Side-chain replacements in a nanobody designed against a PTS subunit IIA

The target was subunit IIA of a PTS sugar transporter from a Planctomycetota bacterium, possibly a single domain of the full protein. Its site combined helices, loops and a little strand, with nonpolar side chains lying among several arginines.

Target sequence: MRLSDLFGRKAFVLDLEATDRKGALRELVEAAKAAYGLTRLPVADVVDAIVAREKIGSTGLGRGVAIPHTKCETVKSVVGAFGRSAQGLDFNAVDGEPVYLLFLILASPAKEEEYMEARRCVAKAVLRPHFVKFARSARTPKEVEELFMEADEAAAPPKSADR

Starting nanobody sequence: EVQLQASGGGLVQAGGSLRLSCAASRSLSSFLILGWYRQAPGKQRELVASIFSYNSIEYPDSVKGRFAISRDNAENTVYLQMNSLKPEDTAVYYCNTINFELEHFWGQGTQVTVSS

Backbone model:
């Protein structure tokens, strides 16, 4: 699974306006709804499901990153939306610090393996040296897209190691 | 299923040291984040040390320079070395792991009491 396929440029919100967790999640879910033509997506219910999931164990991993996620019956696949907040959000992150980067994942209940792969894909990308710094400092959607493609290339098996 | 077994708490005088251990039922390489948390009476649980995927270790300012997190991959064990202990370090200490699917696993707490 490729980070750059999961988080397409059409689903970027590089200047989240909301100042609280629930508002930021609503902006991101609306962005995913628009980007993927999810006309039946019940935004308020999806936001409430994400908040309920956060209570089981925060997806604010520390170092300014959260990976909010839920299943939704009106989603047929696994889709993502990427959000950035310049001022930071109180996301109940494990380190008690603000969150600046949100990686939203929405999945069909029928796509459990792909859903787990999407979460693993993002988790590995945010561990890359400088990934978070570059995502925060990117000036354009194209720069974010290039960063995600670089992360995908680094995660791919090397072809030149063909024995 | 992940099981975490924390131990090593106790009573210690201010300025003393303790070492906490957390034995995991699975390889430590299966986890994204390894961490220690504490909760004092009437306070929220707070992070005191974490290891992100072998490459970076974080401490809040309140314990930086006094606490050290480490791991022994052969023994599937995470440690917290606590030095220069203060009465305000008195809390129940919990080990926690987060896997690559972003699921949390908690150990049972171990009491640390620092007398003045």

Numbering runs sequentially along each chain and follows no antibody scheme. Each mutant was made from the running best, initially the starting nanobody, and compared with it. All structures and outcomes here were predicted by computation, and none was tested by experiment.

The first mutant had leucine in place of Phe100, a CDR3 residue resting against the target's Arg120 and Lys124. It ranked far lower. Leucine kept only the Arg120 contact, suggesting that a broad ring covered these long side chains better.

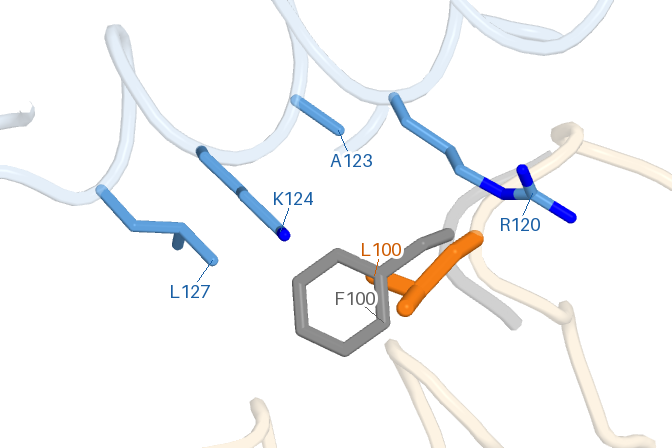
Leucine in place of Phe100 near target Arg120 and Lys124, with the old side chain gray, the new one orange and target residues blue. Here and below, any dashes link polar atoms that lie close in one sampled model; the discussion ignores those that don't recur across predictions.

The next mutant combined valine in place of Ser56, which hydrogen-bonded to target Arg63, with tryptophan in place of His104, which touched target Gly57 and bonded to the Ser58 backbone. Predicted affinity decreased. Valine lay against Arg63 and tryptophan against target Gly57, Ser58 and Val94, while binder Leu47 left target Asp95. Both hydrogen bonds were gone, a plausible cost, although the two effects could not be separated.

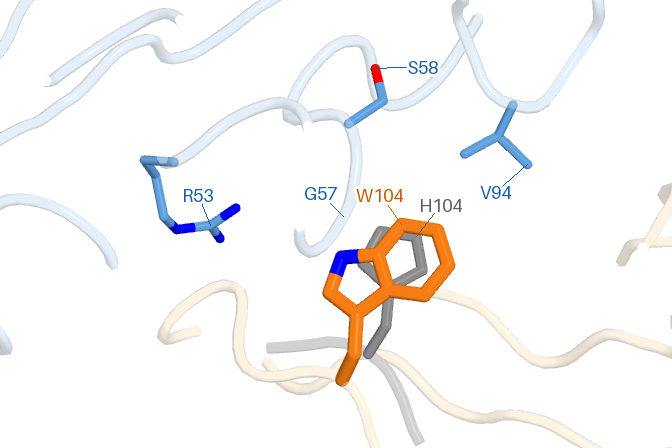
Tryptophan in place of His104, with target Gly57, Ser58 and Val94.

Glutamate in place of Ser56 changed only that CDR2 partner of target Arg63. The result was a predicted loss. Glutamate formed a salt bridge with Arg63, and binder Glu58 now pressed against target Asp95. Crowding of these two acids may have outweighed the bridge.

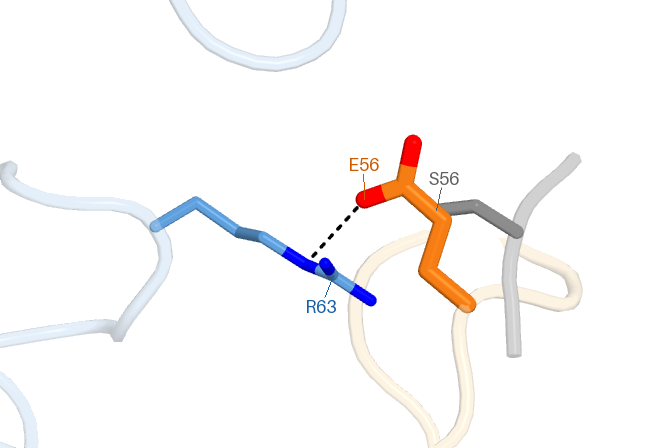
Glutamate in place of Ser56, beside target Arg63.

Alanine in place of Ser53, which touched target Leu127, left the ranking about the same and was not kept. Alanine only grazed Leu127, so that contact probably mattered little.

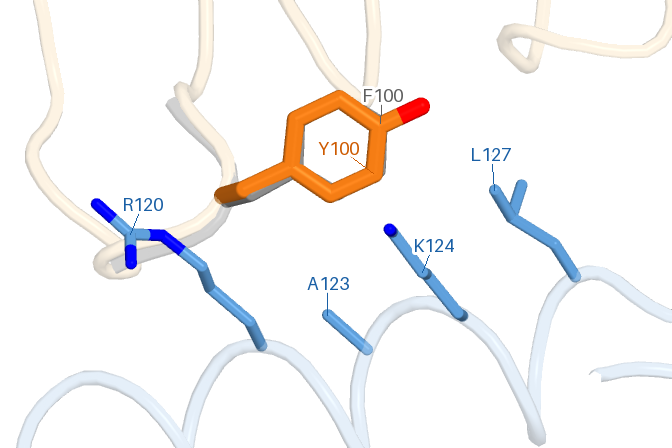
Tyrosine in place of Phe100, with target Arg120, Ala123, Lys124 and Leu127.



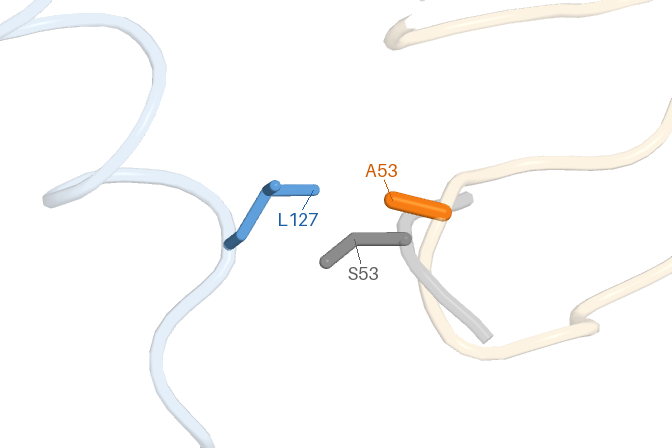
Alanine in place of Ser53, beside target Leu127.

Just before that alanine mutant, tyrosine in place of Phe100 had added a hydroxyl to the ring lying on target Arg120 and Lys124. The predicted loss was large. Both contacts persisted, so they did not explain the result.

Aspartate in place of Leu102 altered a CDR3 residue that nestled against target Leu61, Ile67 and His69 and bonded through its backbone to target Arg53. This mutant was a far poorer predicted binder. It could not be placed reliably on the target, probably because a charge suited this largely nonpolar pocket badly.

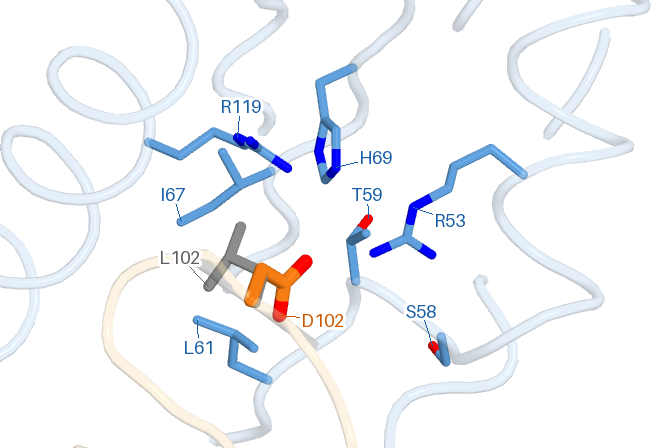
Aspartate in place of Leu102, laid onto the earlier design's pose among target Arg53, Leu61, Ile67 and His69.

With tyrosine in place of Ser56, the hydrogen-bond partner of target Arg63, the predicted effect was negative. The ring leaned on Arg63 without that bond, and bulk apparently did not compensate.

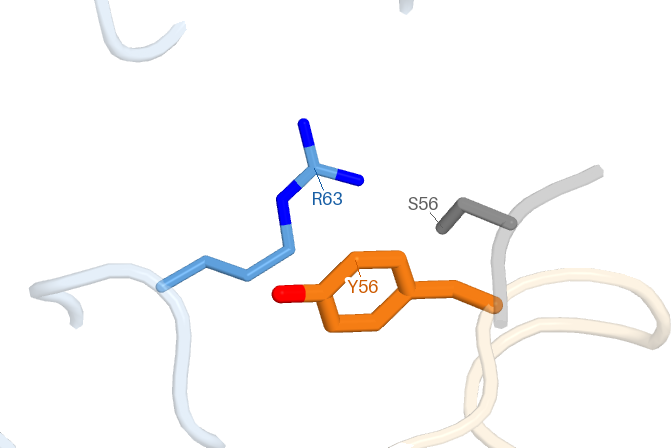
Tyrosine in place of Ser56, beside target Arg63.

Glutamate in place of Ser56, next to target Arg63, was then paired with isoleucine in place of Leu102, in the pocket of target Leu61, Ile67 and His69. The mutant ranked higher and became the running best, carrying both replacements forward. Glutamate made its salt bridge, while isoleucine kept leucine's contacts and added target Thr59. Since glutamate alone had ranked lower, the gain pointed to isoleucine, alone or in combination, whose branching near the backbone may have fitted the pocket better.

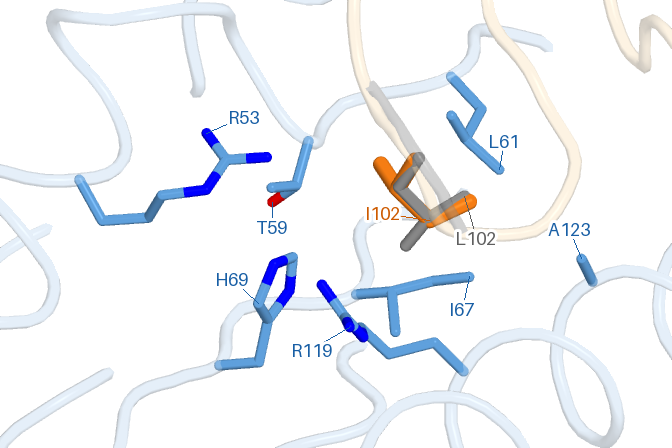
Isoleucine in place of Leu102, with target Thr59, Leu61, Ile67 and His69.

Tyrosine in place of Ile98 enlarged a CDR3 residue that only brushed target Leu61 and Val94. Predicted affinity decreased sharply. Tyrosine contacted both and hydrogen-bonded to the target backbone at Ser58 and Gly60; binder Tyr37 also reached Val94, while binder Ser53 left target Leu127. The added contacts did not account for the loss, though the ring may have been too bulky there.

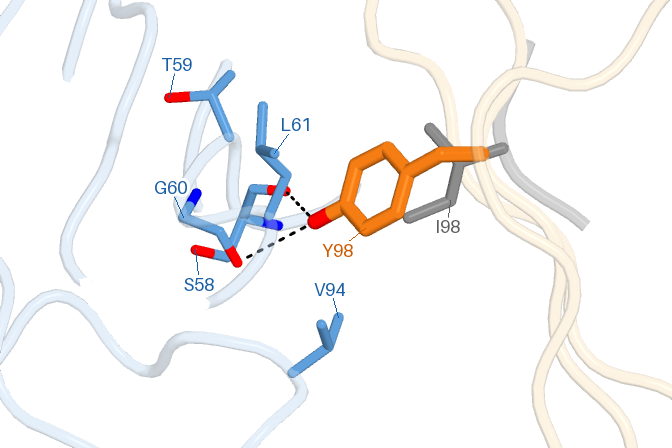
Tyrosine in place of Ile98, with target Ser58, Gly60, Leu61 and Val94.

Another mutant had arginine in place of Tyr54, a CDR2 residue on target Leu127, and leucine in place of Ile102 in the pocket. It ranked lower. Arginine found no stable partner and leucine gave up target Thr59, so either replacement could have been responsible.

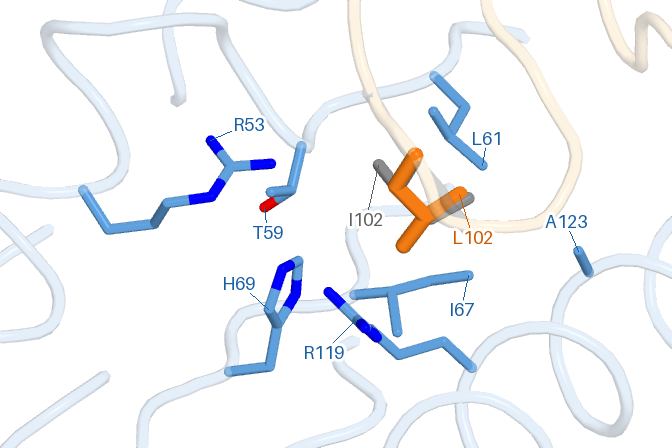
Leucine in place of Ile102, with target Thr59, Leu61, Ile67 and His69.

Valine in place of Phe52 removed a CDR2 ring that lay against target Arg63 and Leu127. A predicted loss followed. Valine made no lasting contact, presumably being too short to reach.

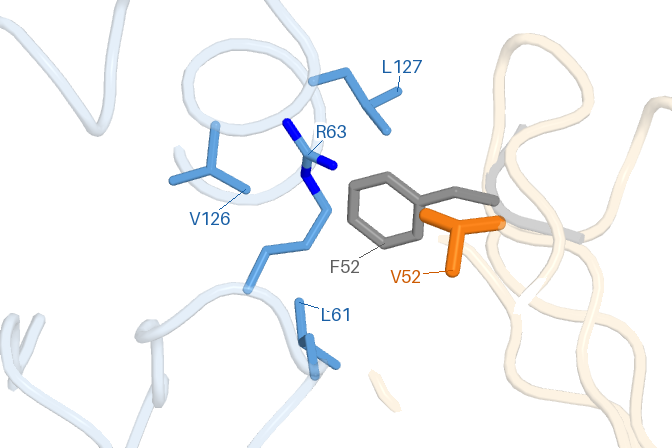
Valine in place of Phe52, with target Leu61, Arg63 and Leu127.

Leucine in place of Phe100 was tried again, now that the ring touched target Leu127 as well as Arg120 and Lys124. The mutant was a poorer predicted binder. Leucine merely skimmed the helix, again suggesting a need for the ring's flat surface.

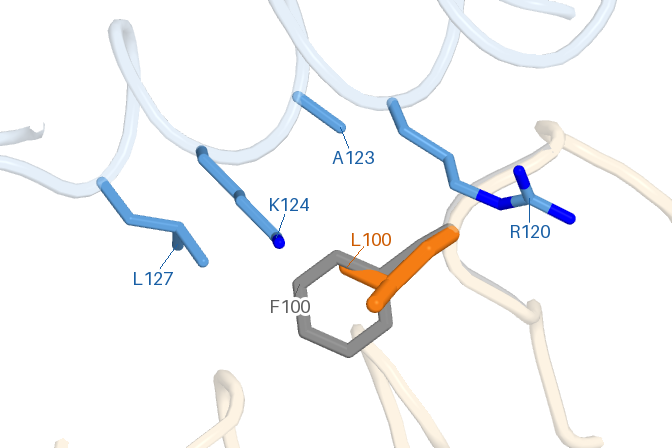
Leucine in place of Phe100, with target Arg120, Lys124 and Leu127.

Valine in place of Phe100, on that same helix, came together with arginine in place of Glu101. The glutamate had touched target Met116, formed a salt bridge with Arg120 and bonded through its backbone to Arg119. The predicted effect was strongly negative, and no reliable binding arrangement emerged. Repulsion from the target's arginines was a likely contributor, but the ring had been removed too.

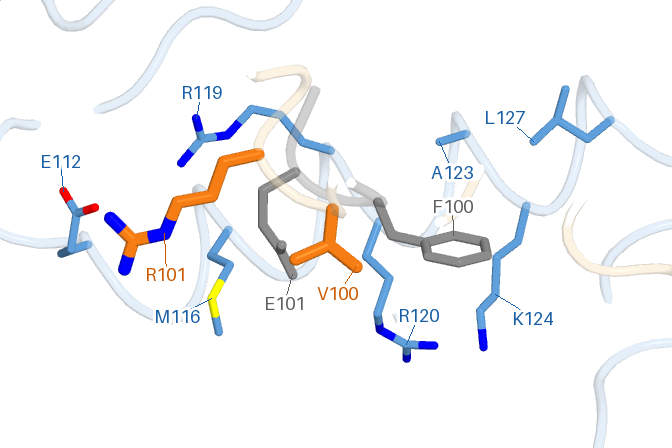
Arginine in place of Glu101 and valine in place of Phe100, with target Met116, Arg119, Arg120 and Lys124.

Next came valine in place of Ile33, a CDR1 residue touching target Leu61, with tyrosine in place of Phe100 on the target helix. Predicted affinity decreased. Tyrosine kept the ring's contacts and gained a backbone-to-backbone hydrogen bond with target Arg120, but valine lost its hold, and binder Phe52 and Ser53 left target Leu127. Both replacements may have contributed.

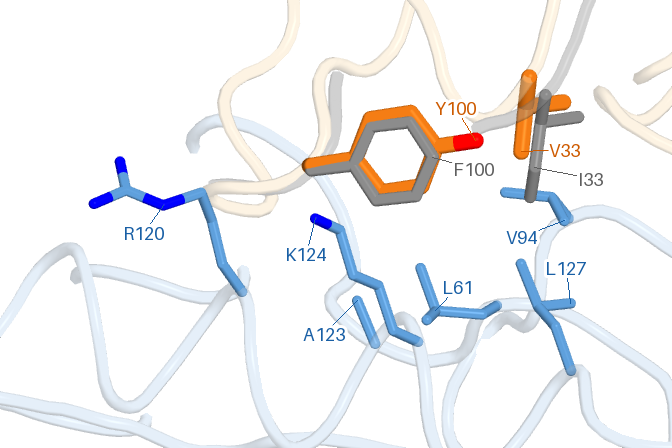
Tyrosine in place of Phe100 and valine in place of Ile33, with target Leu61, Arg120, Lys124 and Leu127.

Tyrosine in place of Phe52 added a hydroxyl to the ring on target Arg63 and Leu127. This brought a predicted gain, and the mutant became the running best. The ring kept both contacts and hydrogen-bonded to the backbone of target Leu61, the likeliest source of the gain. Elsewhere, binder Tyr54 reached target Arg128 and Pro129, binder Leu32 shifted from target Leu61 to Ala123, and binder Ser53 and Phe100 left Leu127.

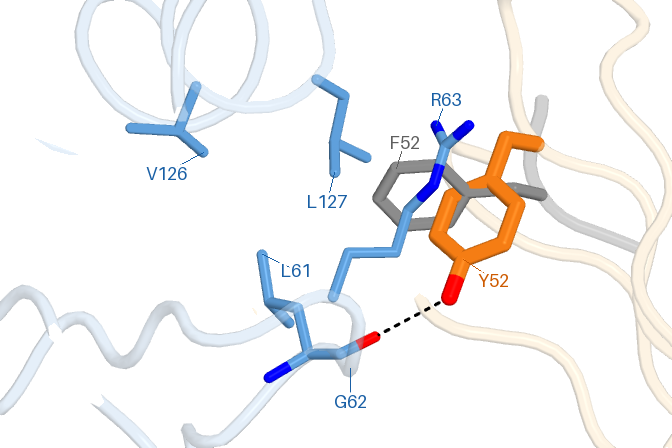
Tyrosine in place of Phe52, with target Leu61, Arg63 and Leu127.

Valine in place of Ile33, which now touched target Leu61 and Leu127, was combined with tryptophan in place of Phe100, on target Arg120 and Lys124. The mutant ranked far lower. Valine again had no steady partner, and tryptophan lay on target Ala123, Lys124 and Leu127, away from Arg120. Binder Tyr54 lost its two new contacts and Leu32 shifted back. The larger ring may have displaced its neighbours, but its effect was not isolated.

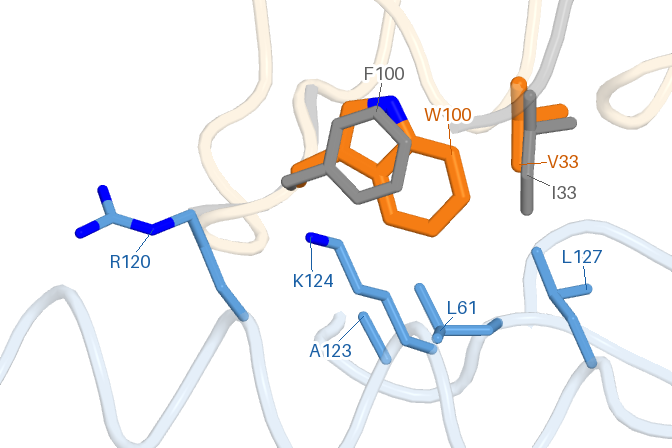
Tryptophan in place of Phe100 and valine in place of Ile33, with target Leu61, Arg120, Ala123 and Lys124.

Phenylalanine in place of Glu58 removed a CDR2 charge that paired with target Arg63 but also sat near the acidic target Asp95. The predicted effect was negative. The ring settled on Asp95, while binder Leu47 lost Asp95 and binder Tyr52 lost Arg63. The salt bridge was apparently worth more than relief from the like charge.

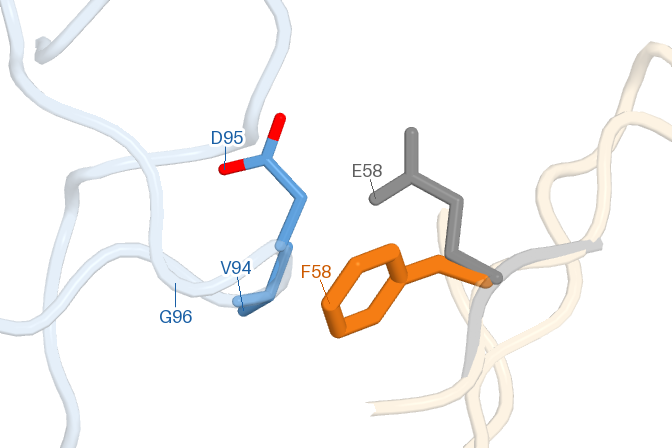
Phenylalanine in place of Glu58 near target Val94, Asp95 and Gly96, with the old binder laid onto the new pose.

Alanine in place of Leu32 shortened a CDR1 residue lying on target Ala123 and Leu127. The mutant was a better predicted binder and became the running best. Alanine scarcely reached Leu127, and binder Glu56 lay less closely against target Arg63 while keeping its salt bridge. These contacts did not explain the gain, though the smaller side chain may have eased crowding.

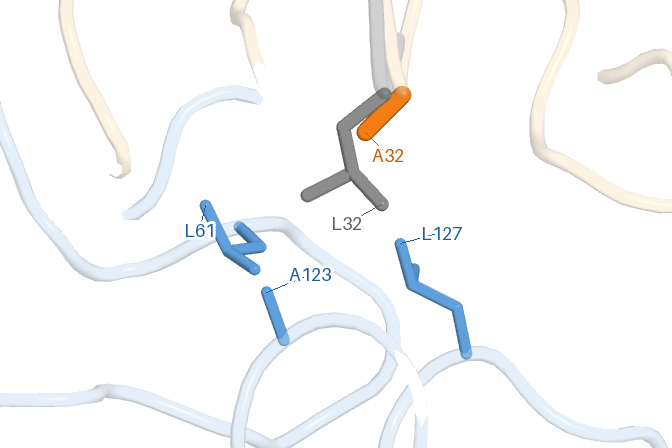
Alanine in place of Leu32, with target Leu61, Ala123 and Leu127.

That mutant was the best overall, differing from the start by Ala32, Tyr52, Glu56 and Ile102. It ranked far higher than the starting nanobody, and its interface was predicted with confidence.

Final sequence: EVQLQASGGGLVQAGGSLRLSCAASRSLSSFAILGWYRQAPGKQRELVASIYSYNEIEYPDSVKGRFAISRDNAENTVYLQMNSLKPEDTAVYYCNTINFEIEHFWGQGTQVTVSS

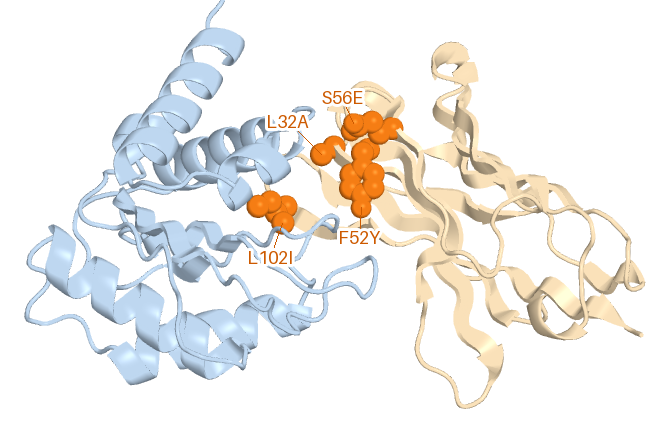
The final complex, with the target pale blue, the binder pale orange and the side chains that differ from the start as orange spheres.

In the binder's CDR3, the predictions favored phenylalanine at 100 across target Arg120 and Lys124, and isoleucine at 102 against target Thr59, Ile67 and His69. Binder Glu101, paired with target Arg120, and His104, bonded to the target backbone, also carried the interface, as did Ile33 on target Leu61, although these three were replaced only in double mutants. In CDR2 the predictions favored a tyrosine at 52 that could bond to the target backbone, with acidic residues facing target Arg63; the evidence was clearer for Glu58 than for Glu56. A small side chain suited binder position 32.

The predictions disfavored aspartate at binder position 102, a bulky ring at 98, loss of the ring at 52 or the acid at 58, and every mutant that replaced Phe100. Extra contacts alone were a poor guide: the favored replacements mostly preserved existing interactions while modestly adjusting their shape or chemistry.